The target is a peptidase S26 domain-containing protein from Actinomycetota.

Target sequence: MSGNQAPRGWPLRIFRVDGESMRPTLSPGGWLVGFRDGREPKRDQIRVFRDPSKSTRWLVKRVGDVQPSSHGAIFEARSDNPRARYASDSHDFGPVRAEGSYRVVWRFAGRQPR

Starting minibinder sequence: NEEEKIDREFGKAIVKVAVKGGEPKKYFFYQDKNGNVRETPFSEKNREYLRIIYKIVSSDNPPSEKQKKELLKAARAIRDFIVENFPVEELIS

The two are predicted to dock like this:
Amino acid sequence: MSGNQAPRGWPLRIFRVDGESMRPTLSPGGWLVGFRDGREPKRDQIRVFRDPSKSTRWLVKRVGDVQPSSHGAIFEARSDNPRARYASDSHDFGPVRAEGSYRVVWRFAGRQPR
Amino acid sequence: NEEEKIDREFGKAIVKVAVKGGEPKKYFFYQDKNGNVRETPFSEKNREYLRIIYKIVSSDNPPSEKQKKELLKAARAIRDFIVENFPVEELIS
């Protein structure tokens, strides 16, 4: 009867990988399950967050250095793909707030890996 | 190994949203990219898998090798249920 017991906030989301920046870890067409997790991130986690320079899109990056801030934990976002030198990361937009980000907890291949 | 770590982490995360007071919820809830709440019922089989996950991840003791295998099987079943029942709607770079 009470079928609308919504999770608080956005606890779980499914994402489809469309970019090259996380190859070979993630390939275009792959799928991710993310859990919203604003607690202190740990180095080497993979997280999905809103692009700070274009809030209408999502980015997926590796967590590098982690530091506290007045707005909670922040982290350096890095690409896994050594050939994606032009992909935006924290060198371009600075550190990312852990609050509102999704920790990737599951991934699988999609249609055609490259 | 890496895939086993991912499956175990998924299991821990899923019980936070799918189990309340030690009991599996009757429905799984999702918010899509537009904020619309979606729901689908858990089967009794999947609720039993959730009980297995919860028992193992809530224990103070490290899991045995048998429990690790049970956890992976159960977590993978819940993962497959989620993937089969909810469309992927977000693209990321």

All structures and outcomes here are computed predictions, and none has been checked by experiment.

## Variant 1: F10I

With F10I, predicted binding goes down. In the parent sequence, F10 on the binder's first helix lies against target V105 and W106; with isoleucine, the binder cannot be placed reliably. This hydrophobic patch probably needs the reach and broad face of the ring.

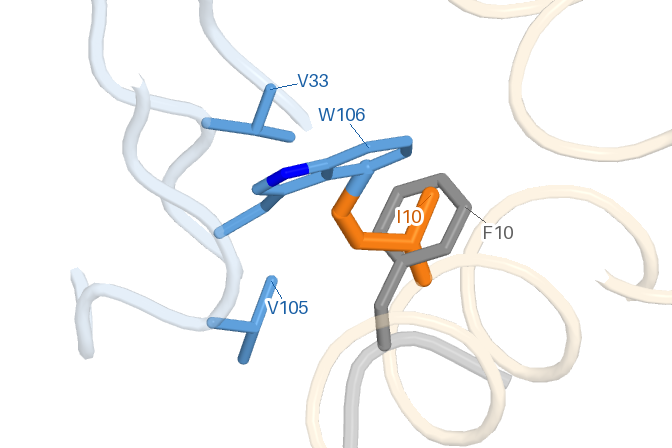
F10I near target V33, V105 and W106, with the old side chain gray, the new one orange and target residues blue. Here and below, any dashes link polar atoms that lie close in one sampled model; the text goes by what most predictions agree on, which may be fewer bonds.

## Variant 2: I14N

Introduced into this binder, I14N is a predicted setback for binding. Binder I14 only grazes target L12, and the variant has no dependable pose to inspect. Asparagine is polar and a poor helix former, so it may unsettle the first helix.

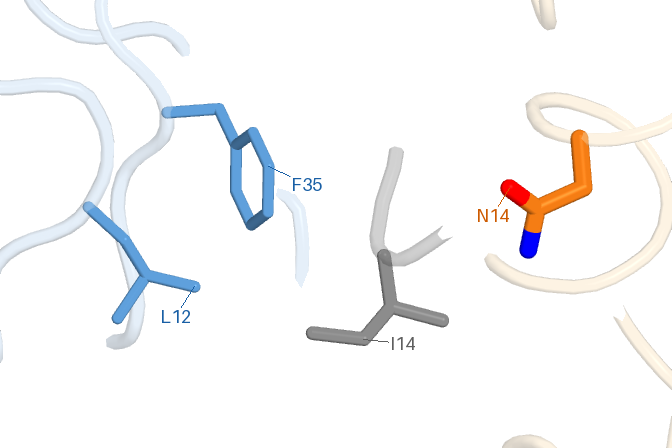
I14N, overlaid on the parent's pose, with target L12 and F35.

## Variant 3: I92V

Modelled binding after I92V stays about level with the parent sequence. Binder I92, on the third strand, fills a pocket lined by target F15, V17, L32, V48, W58 and V60. Valine trades target L32 for L59 and keeps the backbone hydrogen bonds to R16 and D18, though not G19. Either β-branched side chain seems to serve, and I92 stays.

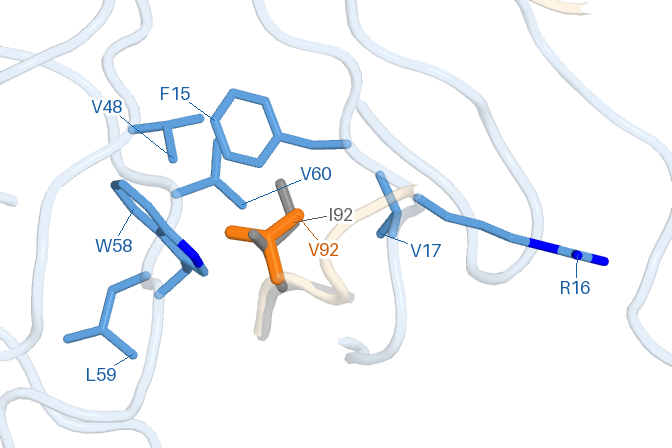
I92V among target F15, V17, V48, W58, L59 and V60.

## Variant 4: D32I

The D32I mutation compromises predicted affinity. D32, on the binder's first strand, makes only marginal contact with target R13, and the variant docks with no certainty. Losing a negative charge near that arginine could matter, but the contacts do not settle it.

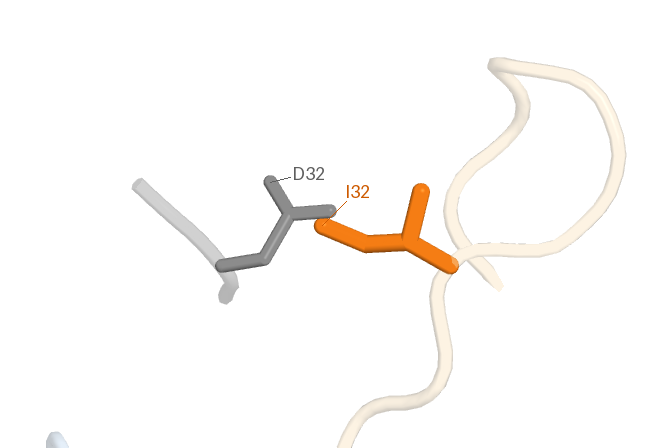
D32I, overlaid on the parent's pose, with no target residue near enough to draw.

## Variant 5: I14Y+K20F

In the presence of I14Y+K20F, computed binding appears diminished. In the parent sequence, binder I14 brushes target L12, and the binder's loop residue K20 has no lasting partner on the target. Adding aromatic bulk at these positions yields no reliable pose, and neither mutation can be blamed alone.

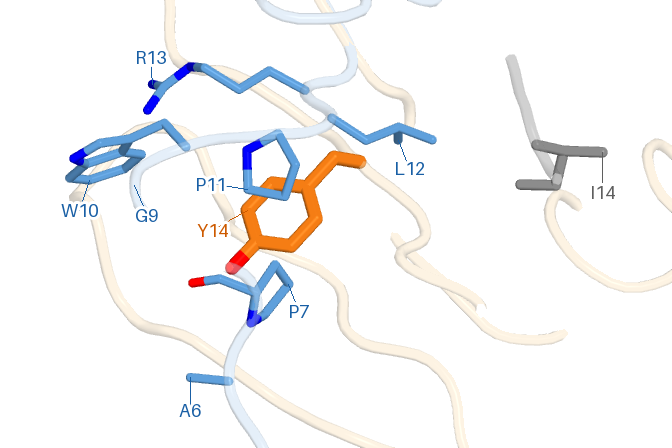
I14Y, overlaid on the parent's pose, near target W10, P11, L12 and R13.

## Variant 6: R79K

With R79K, predicted binding stays put. R79, on the binder's third helix, rests on target W106; lysine does too and also reaches F108, while the binder's first strand loses contact with target L12 and I14. A long, positively charged side chain of either kind plausibly suits these rings. The parent sequence keeps arginine.

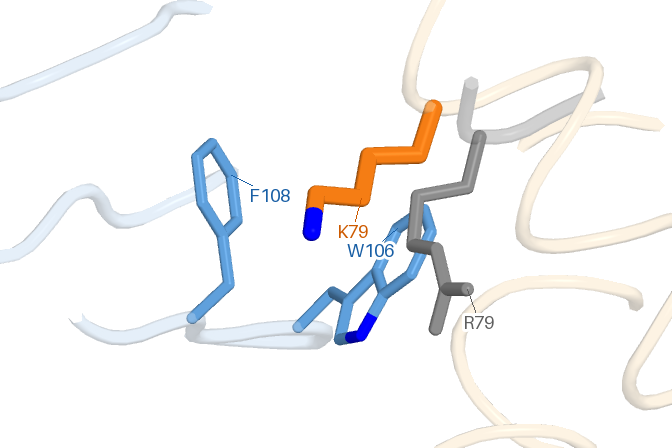
R79K beside target W106 and F108.

## Variant 7: D32H

Placed in this binder, D32H is expected to set binding back. As with isoleucine, the glancing contact with target R13 gives way to an uncertain pose. Both replacements remove the carboxylate, which suggests that it helps through long-range attraction or through the binder's own fold.

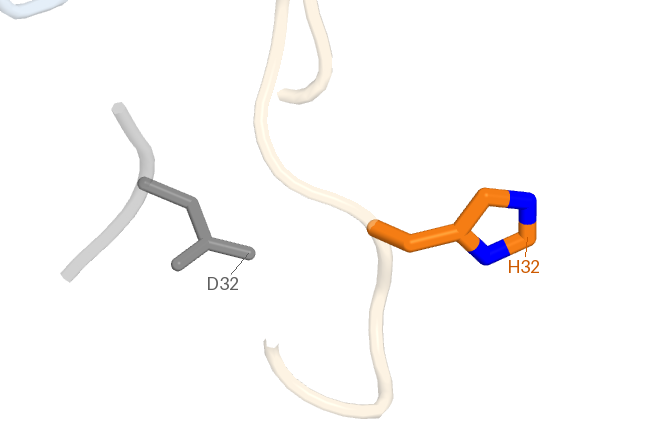
D32H, overlaid on the parent's pose, with no target residue in drawing range.

## Variant 8: F29Q+V88M

Modelled binding after F29Q+V88M moves neither clearly up nor down. Binder F29 has no steady target contact, whereas Q29 meets target W10. In the loop before the binder's third strand, V88 touches target I14, F15, R16 and W31, but methionine retains only W31. Gains and losses may cancel, and the pair is not kept.

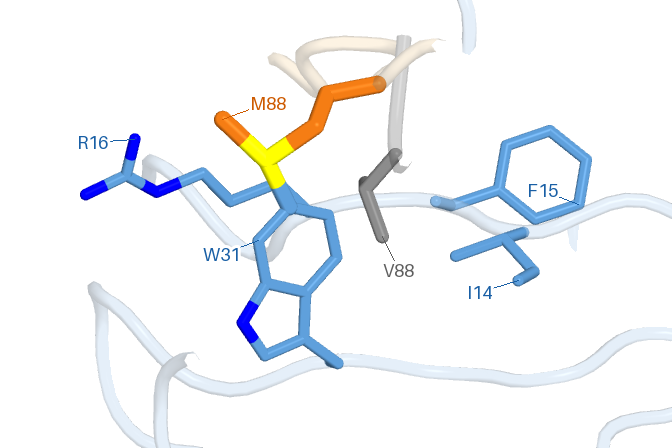
V88M with target I14, F15, R16 and W31.

## Variant 9: F86M

The F86M mutation greatly boosts predicted affinity and enters the parent sequence. F86, in the loop after the binder's third helix, hardly reaches target I14, while methionine settles against both L12 and I14. The pose shifts: binder E9, K16 and V37 pick up target V105, F35 and W10, respectively, and binder Y30 and V88 release target I14. A flexible side chain probably fits this aliphatic surface better than a rigid ring, letting the binder reseat.

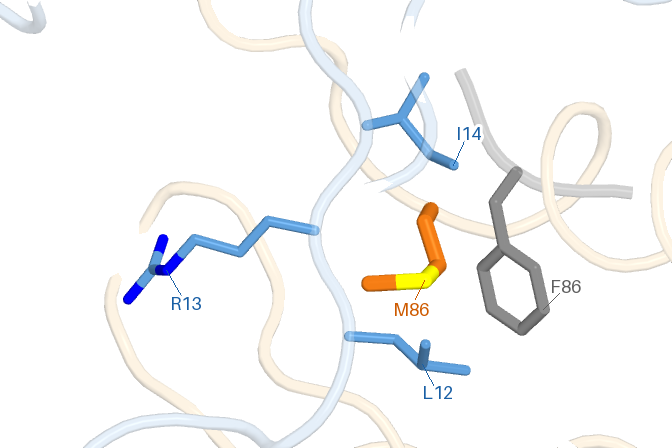
F86M with target L12, R13 and I14.

## Variant 10: A13E

With A13E present, computed binding appears sharply diminished. A13, on the binder's first helix, sits against target F35. Glutamate keeps that contact, adds target V105 and forms a salt bridge with R103, but the pose moves and binder E9 loses both of those partners. My reading is that the larger, charged side chain crowds a hydrophobic spot and competes with E9.

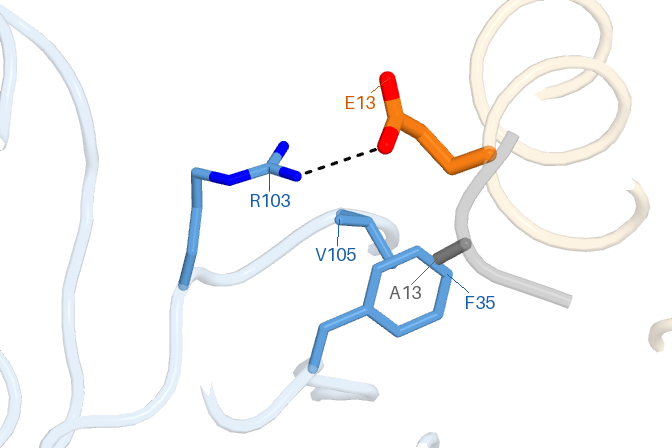
A13E with target F35, R103 and V105.

## Variant 11: L91V

With L91V, predicted binding goes up markedly, and the mutation joins F86M in the parent sequence. In the pose that comes with F86M, the binder's third strand has slipped by one residue, so L91 occupies the pocket that I92 fills in the starting design. Leucine contacts target F15, R16, V17, V48, W58 and V60. Valine exchanges packing against R16 for L59 and preserves the backbone hydrogen bonds to R16 and D18.

Nearby, binder E90 gains target D18, and binder S93 gains target M22. A compact, β-branched residue favors strand geometry and probably lets the whole segment lie closer.

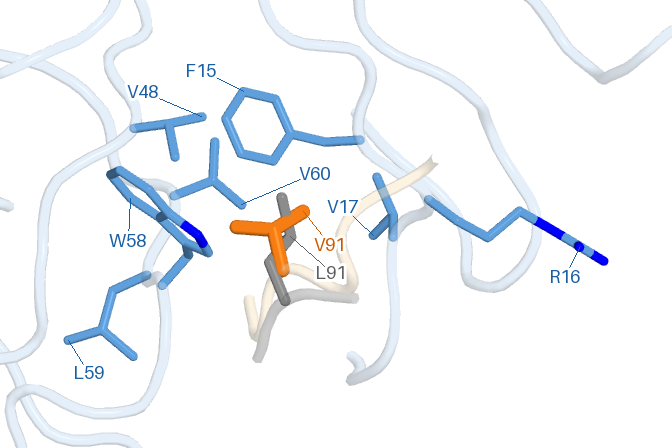
L91V among target F15, V17, V48, W58, L59 and V60.

## Variant 12: V91M

Introduced into the new parent sequence, V91M is a large predicted setback. Methionine reaches target L32 but gives up V17, L59 and the backbone hydrogen bond to D18. Backbone bonds from binder I92 to target V60 and from binder S93 to target D18 go too. Like leucine, methionine is longer than valine and lacks its β-branch, and here that seems to pry the strands apart.

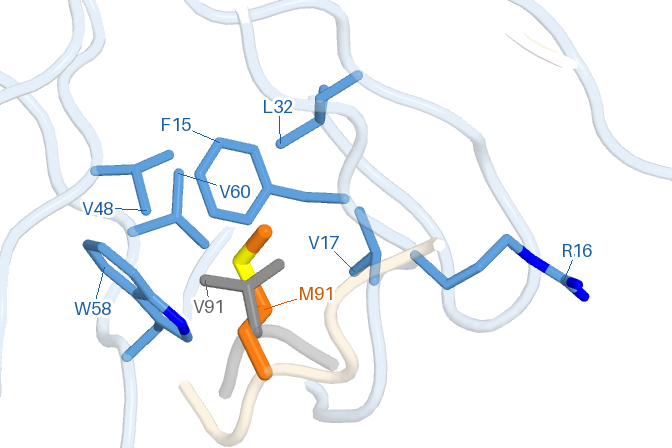
V91M among target F15, V17, L32, V48, W58 and V60.

## Variant 13: E9K

Modelled binding after E9K moves steeply downward. E9, on the binder's first helix, forms a salt bridge with target R103 and leans on V105; lysine holds no steady contact. The pose shifts, with binder I6 and F10 both leaving target W106 and F10 also leaving target V33. The charge pair likely anchors this helix, and a lysine would be repelled instead.

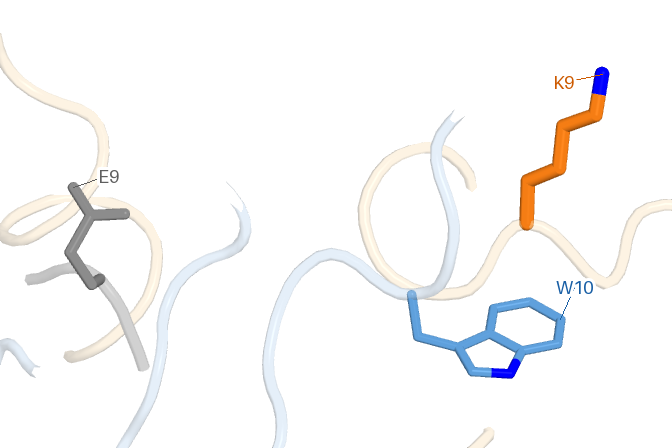
E9K, with the parent binder overlaid on the new pose and target W10 drawn.

## Variant 14: I6K+E84D

The I6K+E84D pair leaves predicted affinity about the same and is not kept. Binder K6 lies against target W106 as isoleucine does, but brings its positive charge close to target R107. On the binder's third helix, E84 only skims target R111, whereas D84 forms a salt bridge with target R114. The new attraction and repulsion may offset each other.

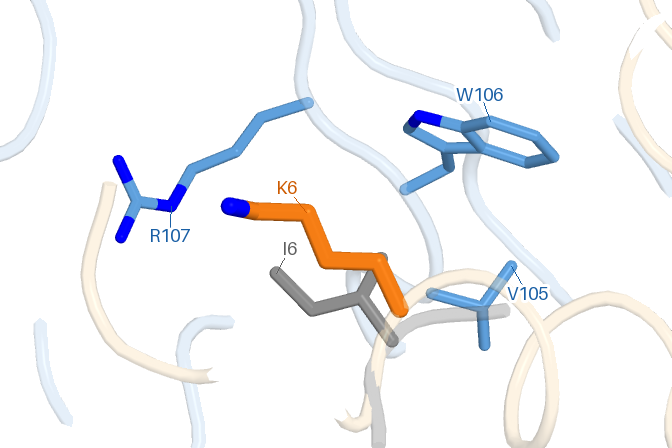
I6K beside target V105, W106 and R107.

## Variant 15: I6T+D7A

In the presence of I6T+D7A, computed binding appears enhanced, and both mutations pass into the parent sequence. Binder T6 preserves the contact with target W106, and position 7 has no steady target contact before or after. The difference lies further along the helix: binder F10, I14 and V17 close on target F35, while binder K16 leaves it and binder V17 leaves target L12. The helix may seat better on that ring, though neither mutation can take the credit alone.

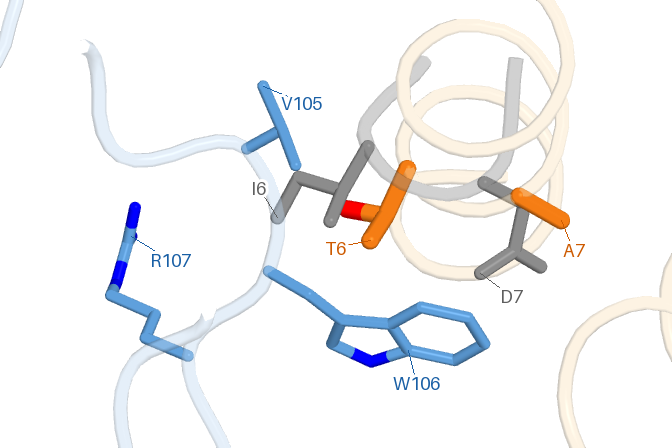
I6T+D7A near target V105, W106 and R107.

## Variant 16: V83A+I92N

With V83A+I92N, predicted binding holds roughly steady, so the parent sequence stands. On the binder's third helix, A83 keeps target W31 and swaps target I14 for F108. Binder N92 touches target R57 in place of D18 and L59, with its backbone hydrogen bonds to W58 and V60 intact. With V91 in the pocket, position 92 seems to work mainly through its backbone.

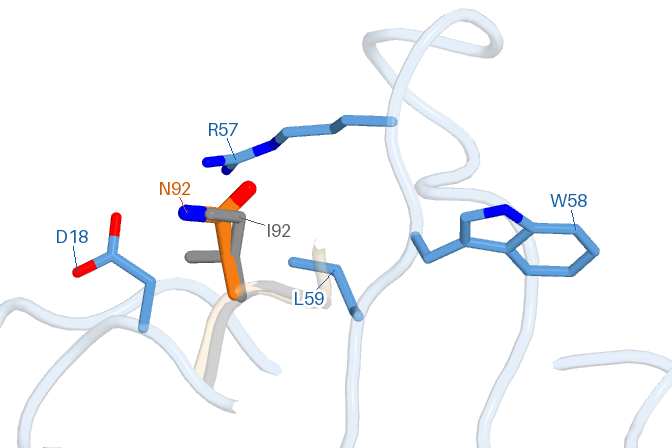
I92N with target D18, R57, W58 and L59.

## What the target wants

The best design carries I6T+D7A+F86M+L91V and is predicted to bind far better than the start, with a confidently modelled interface.

Final sequence: NEEEKTAREFGKAIVKVAVKGGEPKKYFFYQDKNGNVRETPFSEKNREYLRIIYKIVSSDNPPSEKQKKELLKAARAIRDFIVENMPVEEVIS

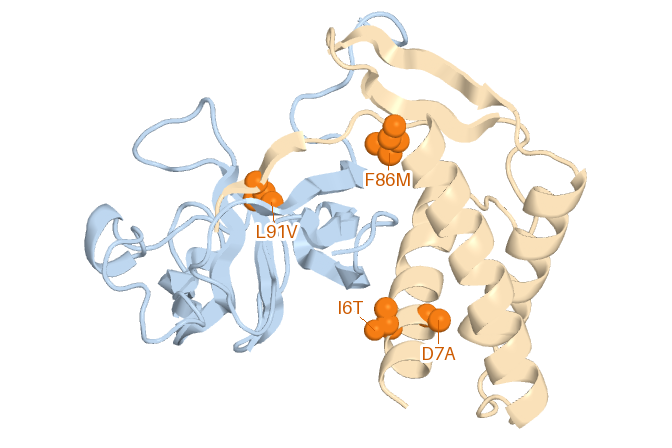
The final complex, with the target pale blue, the binder pale orange and side chains that differ from the start as orange spheres.

The predictions favor a binder strand at positions 89 to 92 that pairs its backbone with target I14, R16 and D18 on one side and W58 and V60 on the other. It should put a compact, β-branched residue, here V91, into the pocket around target F15, V17 and V48. Just upstream, a flexible hydrophobic residue at binder position 86 suits target L12 and I14.

On the binder's first helix, they favor an acid at 9 for target R103, an aromatic ring at 10 for target V105 and W106, and a small residue at 13 that joins hydrophobic 14 and 17 around target F35. Binder positions 6, 79 and 83 look more forgiving, as does 92 once it is out of the pocket.

The binder changes to avoid are a long side chain at 91, a return to phenylalanine at 86, a positive charge at 9, loss of the ring at 10, glutamate at 13, asparagine at 14 and removal of the aspartate at 32.